# A minibinder on the Anaplasma aminomethyltransferase folate-binding domain-containing protein

The binder covered a surface formed by two helical segments and the neighbouring loops of the target, an aminomethyltransferase folate-binding domain-containing protein from Anaplasma. Aliphatic and aromatic side chains lay there among arginines and lysines. All structures and binding effects described here were computed, so they are plausible estimates rather than measurements.

Target sequence: MFLSQSRGVIKVSGADAAKFLHNITTNDVLQMESPSAVYNLILNSKGRFLFDFFLIKCDKHFLLDCEREAITPIIELLRLYRVVLKVKIKSCDEYSVALDTKQRLGDSGYTKTLEDGTIVFQDPRCVNIGVRYIVPNTSSVQYDMPTLQTNTEYSMLRMVNTIPNCATDMVSGESFPLHFGLDKLNAISHTKGCYTGQEVVARMHRIGAKKTLRTVFSESGISLPQTGEIFVNQQCVGEMITSTENWGLCMLETSKLPTGYVDLSIGDIKLTLQS

Starting binder: DDDDDDELEEDLREFESGGLSLHITNFLLAAAYERRAKVRKKLKKDPSKDNKKALKRYERIIAALKKGKKKAEQ

The predicted pose of the binder on its target:
């Protein structure tokens, strides 16, 4: 178990908290049991990505496990709803977020509270990426500082499971969540009522996204470049989004992906497309 | 209290602007109508200055949201 240094926690409480979150986020908040966790997004009205986070339902409130740098922007975005709704939204500096990639609790989003108030939940994106902990500063729960090796191993585990780091891999206000496979990561309910940006998401889901995030790797073990165009023969079919060692996430144009082809390259490096 | 009034005036201007999506505007209108109905019930039992102020607040919110909705539909 190791600290996730980039994460912070927002608390949302009040009689209207569930209704509020349900109307502004992409997942089905009203169907959540207490306790449980879902992966969730906030989009703009044009269906473009703004923020991702884990939403944890507790007995009397919700917690958001989000990028620390997103806390102030999220609170500012949501301030107008407090004019009409009974909600309170605040940063919770009394919590830390820790990860354990080797533990499995149960199904996606399975959540429990430990005796000391620590919340543990199965990562709702994928059971193979492990569990997450929301640790109060009064807790006796022990976690290590991350090392270069632990960070590299976590990045590779994300890439094997086609999980982007949205804060670094997506462009806020520009990227579409369906290009990055966020619906395959359980971020989006296609059967709930209306939410901000839903019309664009629903249309893209119905028609099919023109490009998709895919996992690639070098079988020879050569380290992949962080950026660059990806080719089939001499035709550009996409670009590298991010890489760790010999693994990468790339954005490929759906219509240009050959059936049965494995002859992708970036520079002089041969790439294998993960199925 | 004086800071709350200033924030309300700025929020009402944003509601009136037509810049909010119809989804957000309709959601806030439905919530404001529900809150107004609750305050009206309280006023029947307790016609205090505080309950009268609450009613006036929701009437202003509803009026601003309706104006913004009309702009957004144009």
């Amino acid at each position: 178990m190791f600290l996730s240094q980039s994460r912070g926690v927002i608390k949302v409480s009040g009689a209207d908290a569930a209704k509020f979150l349900h109307n502004i986020t992409t997942n089905d908040v009203l169907q959540m049991e207490s306790p449980s966790a879902v992966y969730n997004l906030i989009l703009n009205s044009k269906g473009r990505f703004l923020f991702d986070f884990f939403l944890i339902k507790c007995d009397k409130h919700f917690l958001l496990d989000c990028e620390r740098e997103a806390i102030t922007p999220i609170i500012e975005l949501l301030r107008l709803y407090r004019v009409v709704l009974k909600v309170k939204i605040k940063s919770c500096d009394e919590y830390s977020v820790a990860l354990d990639t080797k533990q499995r609790l149960g199904d996606s989003g399975y959540t429990k509270t430990l005796e000391d108030g620590t919340i543990v939940f199965q990562d709702p994106r994928c059971v193979n990426i492990g569990v997450r902990y929301i640790v109060p500063n009064t807790s006796s729960v022990q976690y290590d500082m991350p090392t270069l090796q632990t960070n590299t191993e976590y990045s590779m585990l994300r890439m094997v499971n086609t999980i982007p780091n949205c804060a670094t891999d997506m462009v806020s206000g520009e990227s579409f969540p369906l290009h990055f496979g966020l619906d395959k990561l359980n971020a989006i309910s296609h059967t709930k009522g209306c939410y901000t940006g839903q019309e664009v998401v629903a249309r893209m889901h119905r028609i099919g996204a023109k490009k998709t995030l895919r996992t690639v790797f070098s079988e020879s073990g050569i380290s992949l470049p962080q950026t660059g165009e990806i080719f089939v023969n001499q035709q550009c079919v996409g670009e590298m989004i991010t890489s760790t060692e010999n693994w990468g996430l790339c954005m490929l144009e759906t219509s240009k992906l050959p059936t049965g082809y494995v002859d992708l390259s970036i520079g002089d490096i041969k790439l294998t497309l993960q199925s | 209290d004086d800071d709350d009034d200033d924030e309300l005036e700025e929020d009402l201007r944003e509601f009136e602007s037509g810049g909010l999506s119809l989804h957000i505007t309709n959601f806030l209108l439905a919530a404001a109508y529900e809150r107004r109905a609750k305050v009206r019930k309280k006023l029947k039992k307790d016609p205090s200055k505080d309950n009268k102020k609450a009613l006036k607040r929701y009437e202003r919110i509803i009026a601003a949201l309706k104006k913004g909705k009309k702009k957004a539909e144009q």

The 74-residue binder, which served as the first template, laid its first helix against target Leu80 and Val83. Its second helix covered target Asn23, Tyr81 and Val84, and its third reached Val83. Below, residues numbered above 74 always belong to the target, and the rest belong to the binder unless marked otherwise.

## D11T, E14I and F15Y

Together, D11T, E14I and F15Y gave a predicted gain, and the mutant became the template. Within the first helix, Thr11 kept only the Val83 contact, while Ile14 replaced a charged side chain against hydrophobic Leu80. Tyr15 added a hydrogen bond to the Leu80 backbone, which phenylalanine's ring could not offer. No single mutation could be credited.

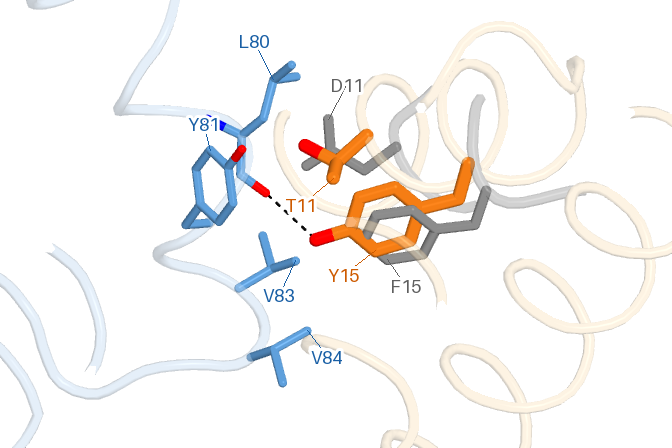
F15Y and D11T beside target Leu80, Val83 and Val84, with old side chains gray, new ones orange and target residues blue. Throughout, dashed lines are the polar contacts of just the one model drawn; the description keeps to bonds found in a majority of the models.

## I24F, R57L and I61W

The mutant carrying I24F, R57L and I61W fell far behind in the prediction. Ile24 had rested on Tyr81 and Ile61 on Val84, with Arg57 grazing Val83, but now the binder could not be placed reliably. The larger rings may have crowded the interface.

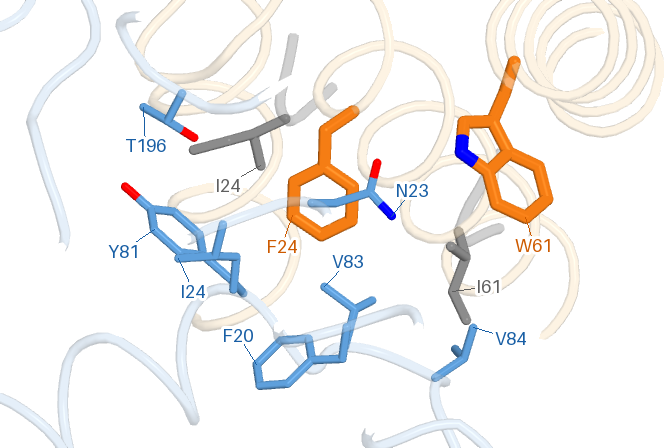
I24F and I61W with target Asn23, Tyr81, Val83 and Val84.

## T11H

T11H outperformed the template in silico and was kept. Threonine had touched Val83, whereas histidine lay against Arg79 and Leu80, perhaps because its flat ring spanned their aliphatic portions better. Elsewhere, Ala32 and Tyr58 met Val84 as Leu28 left it.

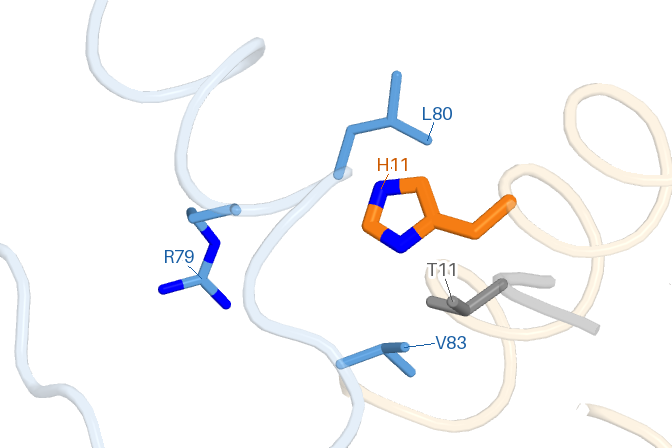
T11H near target Arg79, Leu80 and Val83.

## I14A, R35M and Y58K

Predicted binding was weaker with I14A, R35M and Y58K. Alanine scarcely reached Leu80, and Met35 gave up arginine's contact with the like-charged Lys86 while only brushing Val84. Lys58 still met Val84, though without an aromatic ring. Lost hydrophobic packing plausibly outweighed any relief of repulsion.

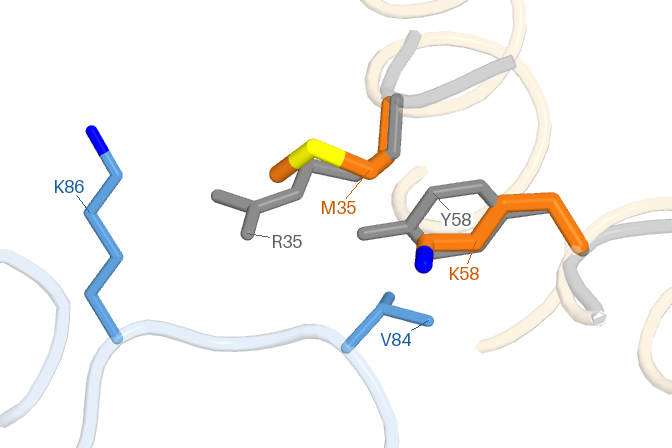
R35M and Y58K beside target Val84 and Lys86.

## I14L

I14L brought a large predicted loss. Both isomers contacted Leu80, but Ala32 and Tyr58 lost Val84 and Ile61 lost Val83, while His11 and Leu28 picked up contacts with these valines. Moving the side chain's branch point may have altered how the whole bundle sat.

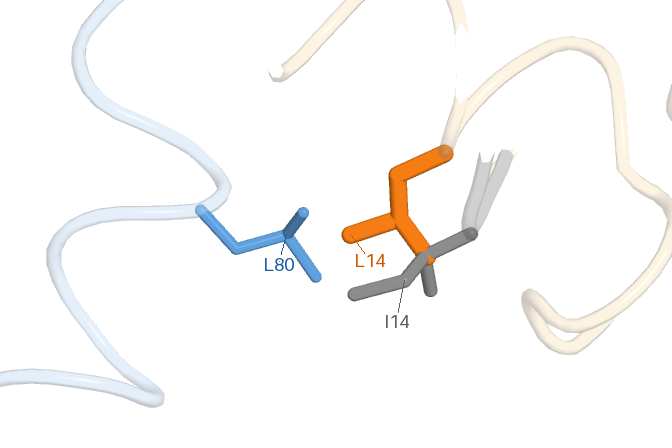
I14L against target Leu80.

## H11N, I14E and Y15F

The combination of H11N, I14E and Y15F underperformed in silico. Asn11 formed a hydrogen bond and Glu14 a salt bridge with Arg79. However, Phe15 lacked tyrosine's bond to the Leu80 backbone, and His23 lost hydrogen bonds to target Asn23 and Cys194. The new polar pairs apparently did not repay these losses.

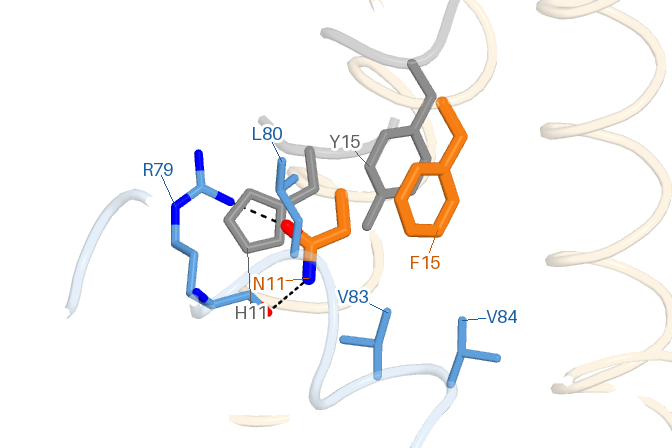
H11N and Y15F with target Arg79, Leu80 and Val83.

## D2E

D2E was predicted to boost binding and entered the template. In the N-terminal loop, Asp2 had made no lasting contact, and Glu2 only skimmed Arg79 and Arg82. Its neighbour Asp1, however, gained salt bridges to both arginines and a backbone hydrogen bond to Arg82, suggesting an indirect benefit from repositioning the acidic tail.

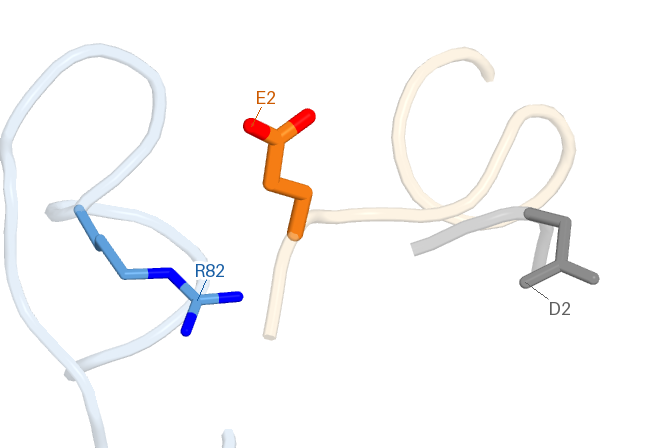
D2E near target Arg82, with the old binder laid onto the new pose.

## I24L

With I24L, predicted binding was much weaker. In the second helix, leucine retained the Tyr81 contact and also reached the target's own Ile24, but Asp1 and Asp3 lost their salt bridges to Arg79. The new shape may have shifted this template on the target, although the local contacts revealed no defect.

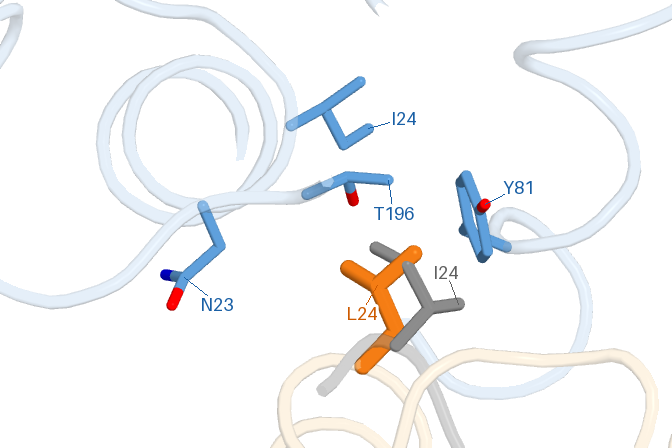
Binder I24L among target Asn23, Ile24, Tyr81 and Thr196.

## E7F

E7F came out behind in the prediction. Glu7, in the first helix, had paired with Arg79, whereas phenylalanine found no stable partner. Asp1 also lost both salt bridges, consistent with this basic patch preferring a cluster of carboxylates.

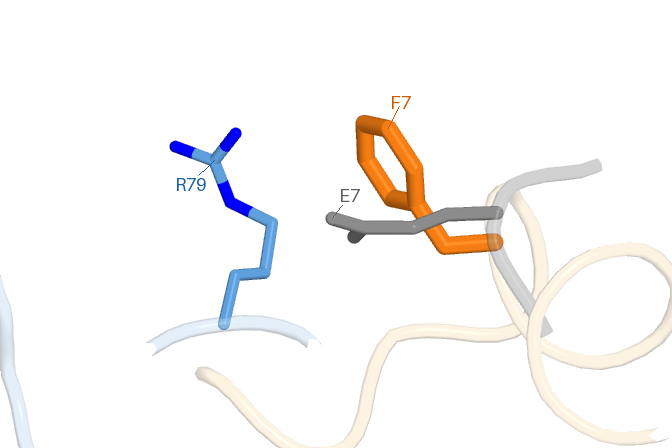
E7F beside target Arg79.

## L28G

L28G produced a predicted gain and was carried forward. Leu28 had leaned on Tyr81 from the second helix, while glycine hardly reached Val83. Arg35 gained packing against Val84, although His23 and Ile61 lost contacts. Glycine usually costs helix stability, so the benefit may have come from removing bulk that hindered the fit.

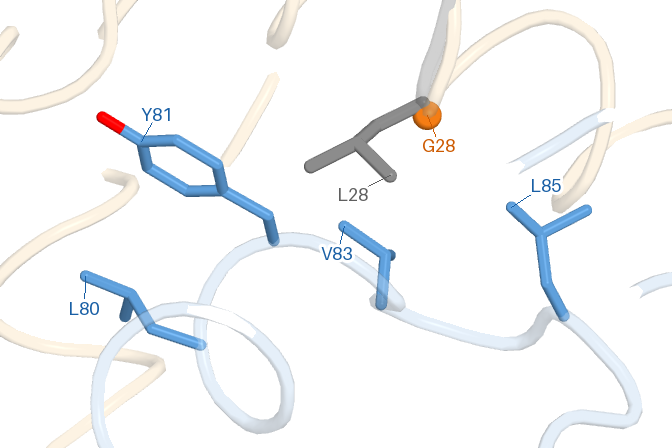
L28G with target Leu80, Tyr81, Val83 and Leu85.

## I24L alongside Gly28

On the new template, I24L left predicted binding about the same. Either isomer contacted target Ile24 and Tyr81, and His23 regained a hydrogen bond to target Asn23. Only L28G distinguished this mutant from the earlier I24L mutant, so the space it freed probably accommodated leucine. The template retained Ile24.

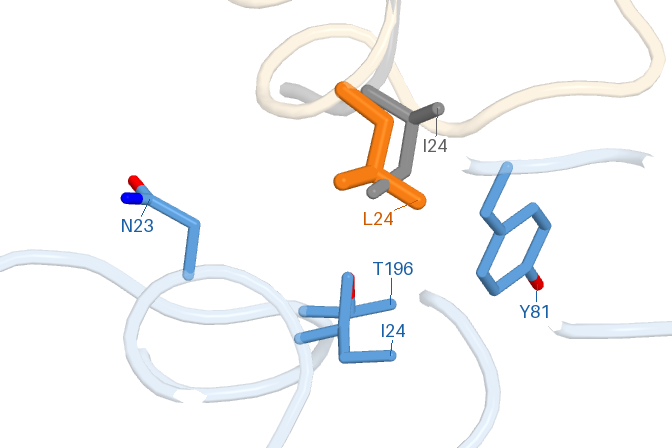
Binder I24L beside target Asn23, Ile24, Tyr81 and Thr196.

## D3P, R35E and K66E

The mutant with D3P, R35E and K66E came out ahead in the prediction and became the template. Pro3 surrendered salt bridges to Arg79 and Arg82. Glu35 stayed against Val84 but lost arginine's hydrogen bond to that backbone and its contact with Lys86, which Lys38 now approached. Position 66 remained outside the interface. These contacts did not explain the gain, though a more negative binder might suit this basic surface.

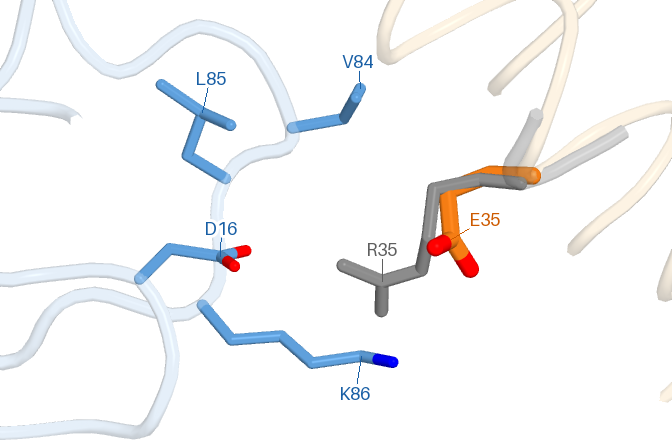
R35E near target Asp16, Val84 and Lys86.

## L20M

L20M made no appreciable difference in silico and was not retained. From the loop after the first helix, leucine had touched Leu80 and Tyr81, while methionine touched only Tyr81. New packing between His23 and target Asn23 may have compensated.

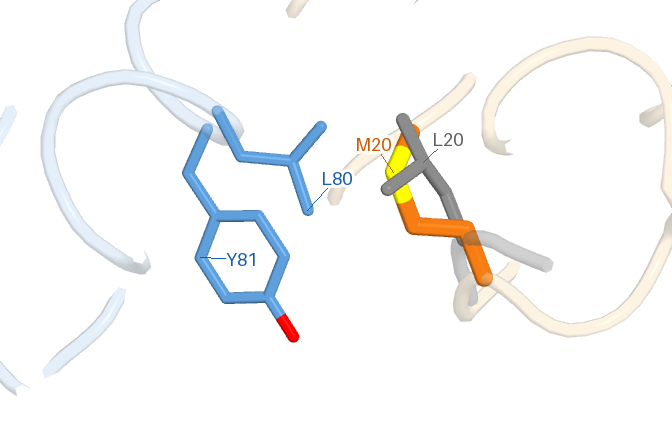
L20M beside target Leu80 and Tyr81.

## E2D

The reversion E2D was essentially neutral in the prediction, and Glu2 stayed. Both acids merely grazed Arg79 and Arg82. Glutamate's earlier advantage seemed to depend on its surroundings, which now included Pro3.

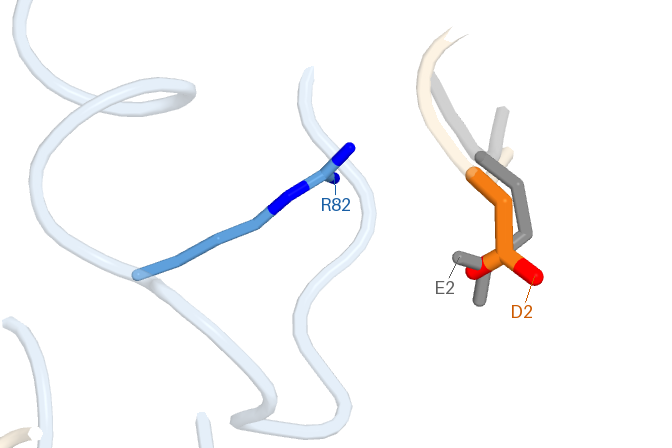
E2D near target Arg82.

## I14P, I24T and L65D

I14P, I24T and L65D were together predicted to diminish binding sharply, and no dependable complex emerged. Ile14 had covered Leu80, Ile24 had met target Ile24 and Tyr81, and Leu65 had lain at the fringe of Val83. Proline disrupts helices, threonine offers less nonpolar surface, and aspartate could destabilize the bundle, so any of them might have contributed.

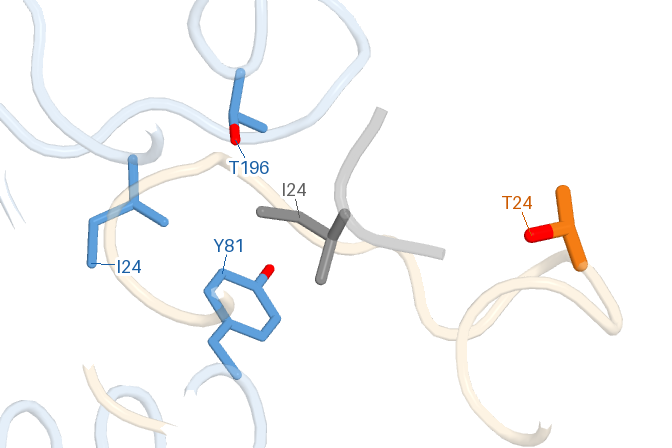
Binder I24T with target Ile24, Tyr81 and Thr196, the mutant laid onto the template's pose.

## D4S

D4S finished about level with the template in silico and was not adopted. Neither side chain held a steady contact with the target, suggesting that this charge in the tail was dispensable.

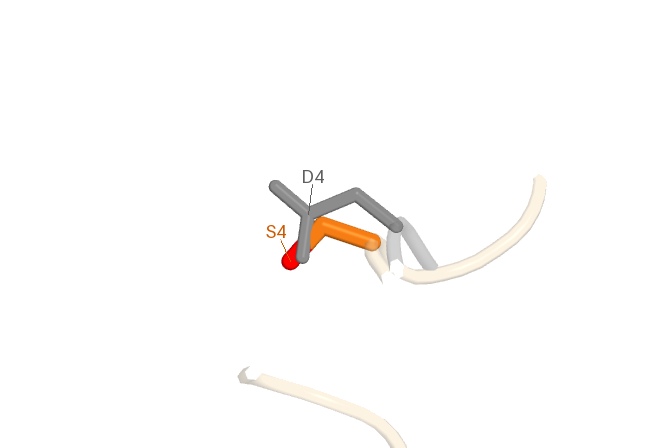
D4S, with no target residue close enough to be drawn.

## The resulting binder

The best design overall carried D2E, D3P, D11H, E14I, F15Y, L28G, R35E and K66E. Its predicted binding was far stronger than that of the starting binder, and its interface was modelled with confidence.

Final sequence: DEPDDDELEEHLRIYESGGLSLHITNFGLAAAYEERAKVRKKLKKDPSKDNKKALKRYERIIAALEKGKKKAEQ

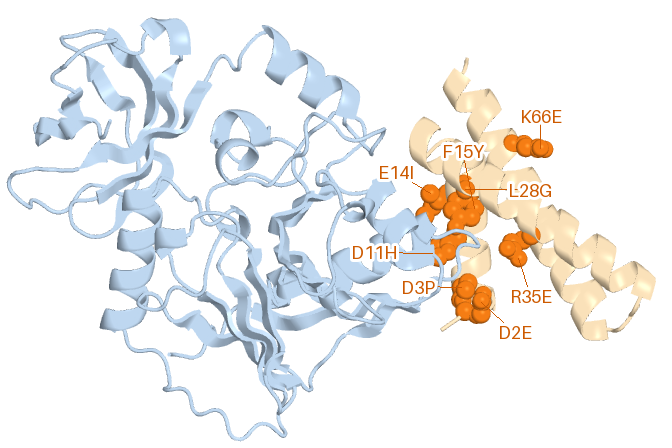
The final complex, with the target pale blue, the binder pale orange and side chains that differ from the start as orange spheres.

## What the predictions favored

The predictions favored closely fitted cover for target Leu80, Tyr81, Val83 and Val84. On the first helix, this meant histidine at 11, β-branched isoleucine at 14 and tyrosine at 15, whose hydrogen bond to the target backbone was never tested alone. On the second, it meant a branched aliphatic residue at 24 and minimal bulk at 28. His23 and Phe27, never varied, held the region around target Asn23, while Ala32, Glu35, Tyr58 and Ile61 surrounded Val84. At the basic edge, the preferred partners were acids, with Asp1 engaging Arg79 and Arg82, and Glu7 engaging Arg79.

The predictions argued against leucine at 14, phenylalanine at 7, and leucines at both 24 and 28. They also disfavored combinations that put large rings at 24 and 61, or that replaced hydrophobic helix residues with proline and polar groups. On this surface, side-chain shape appeared to matter as much as hydrophobicity.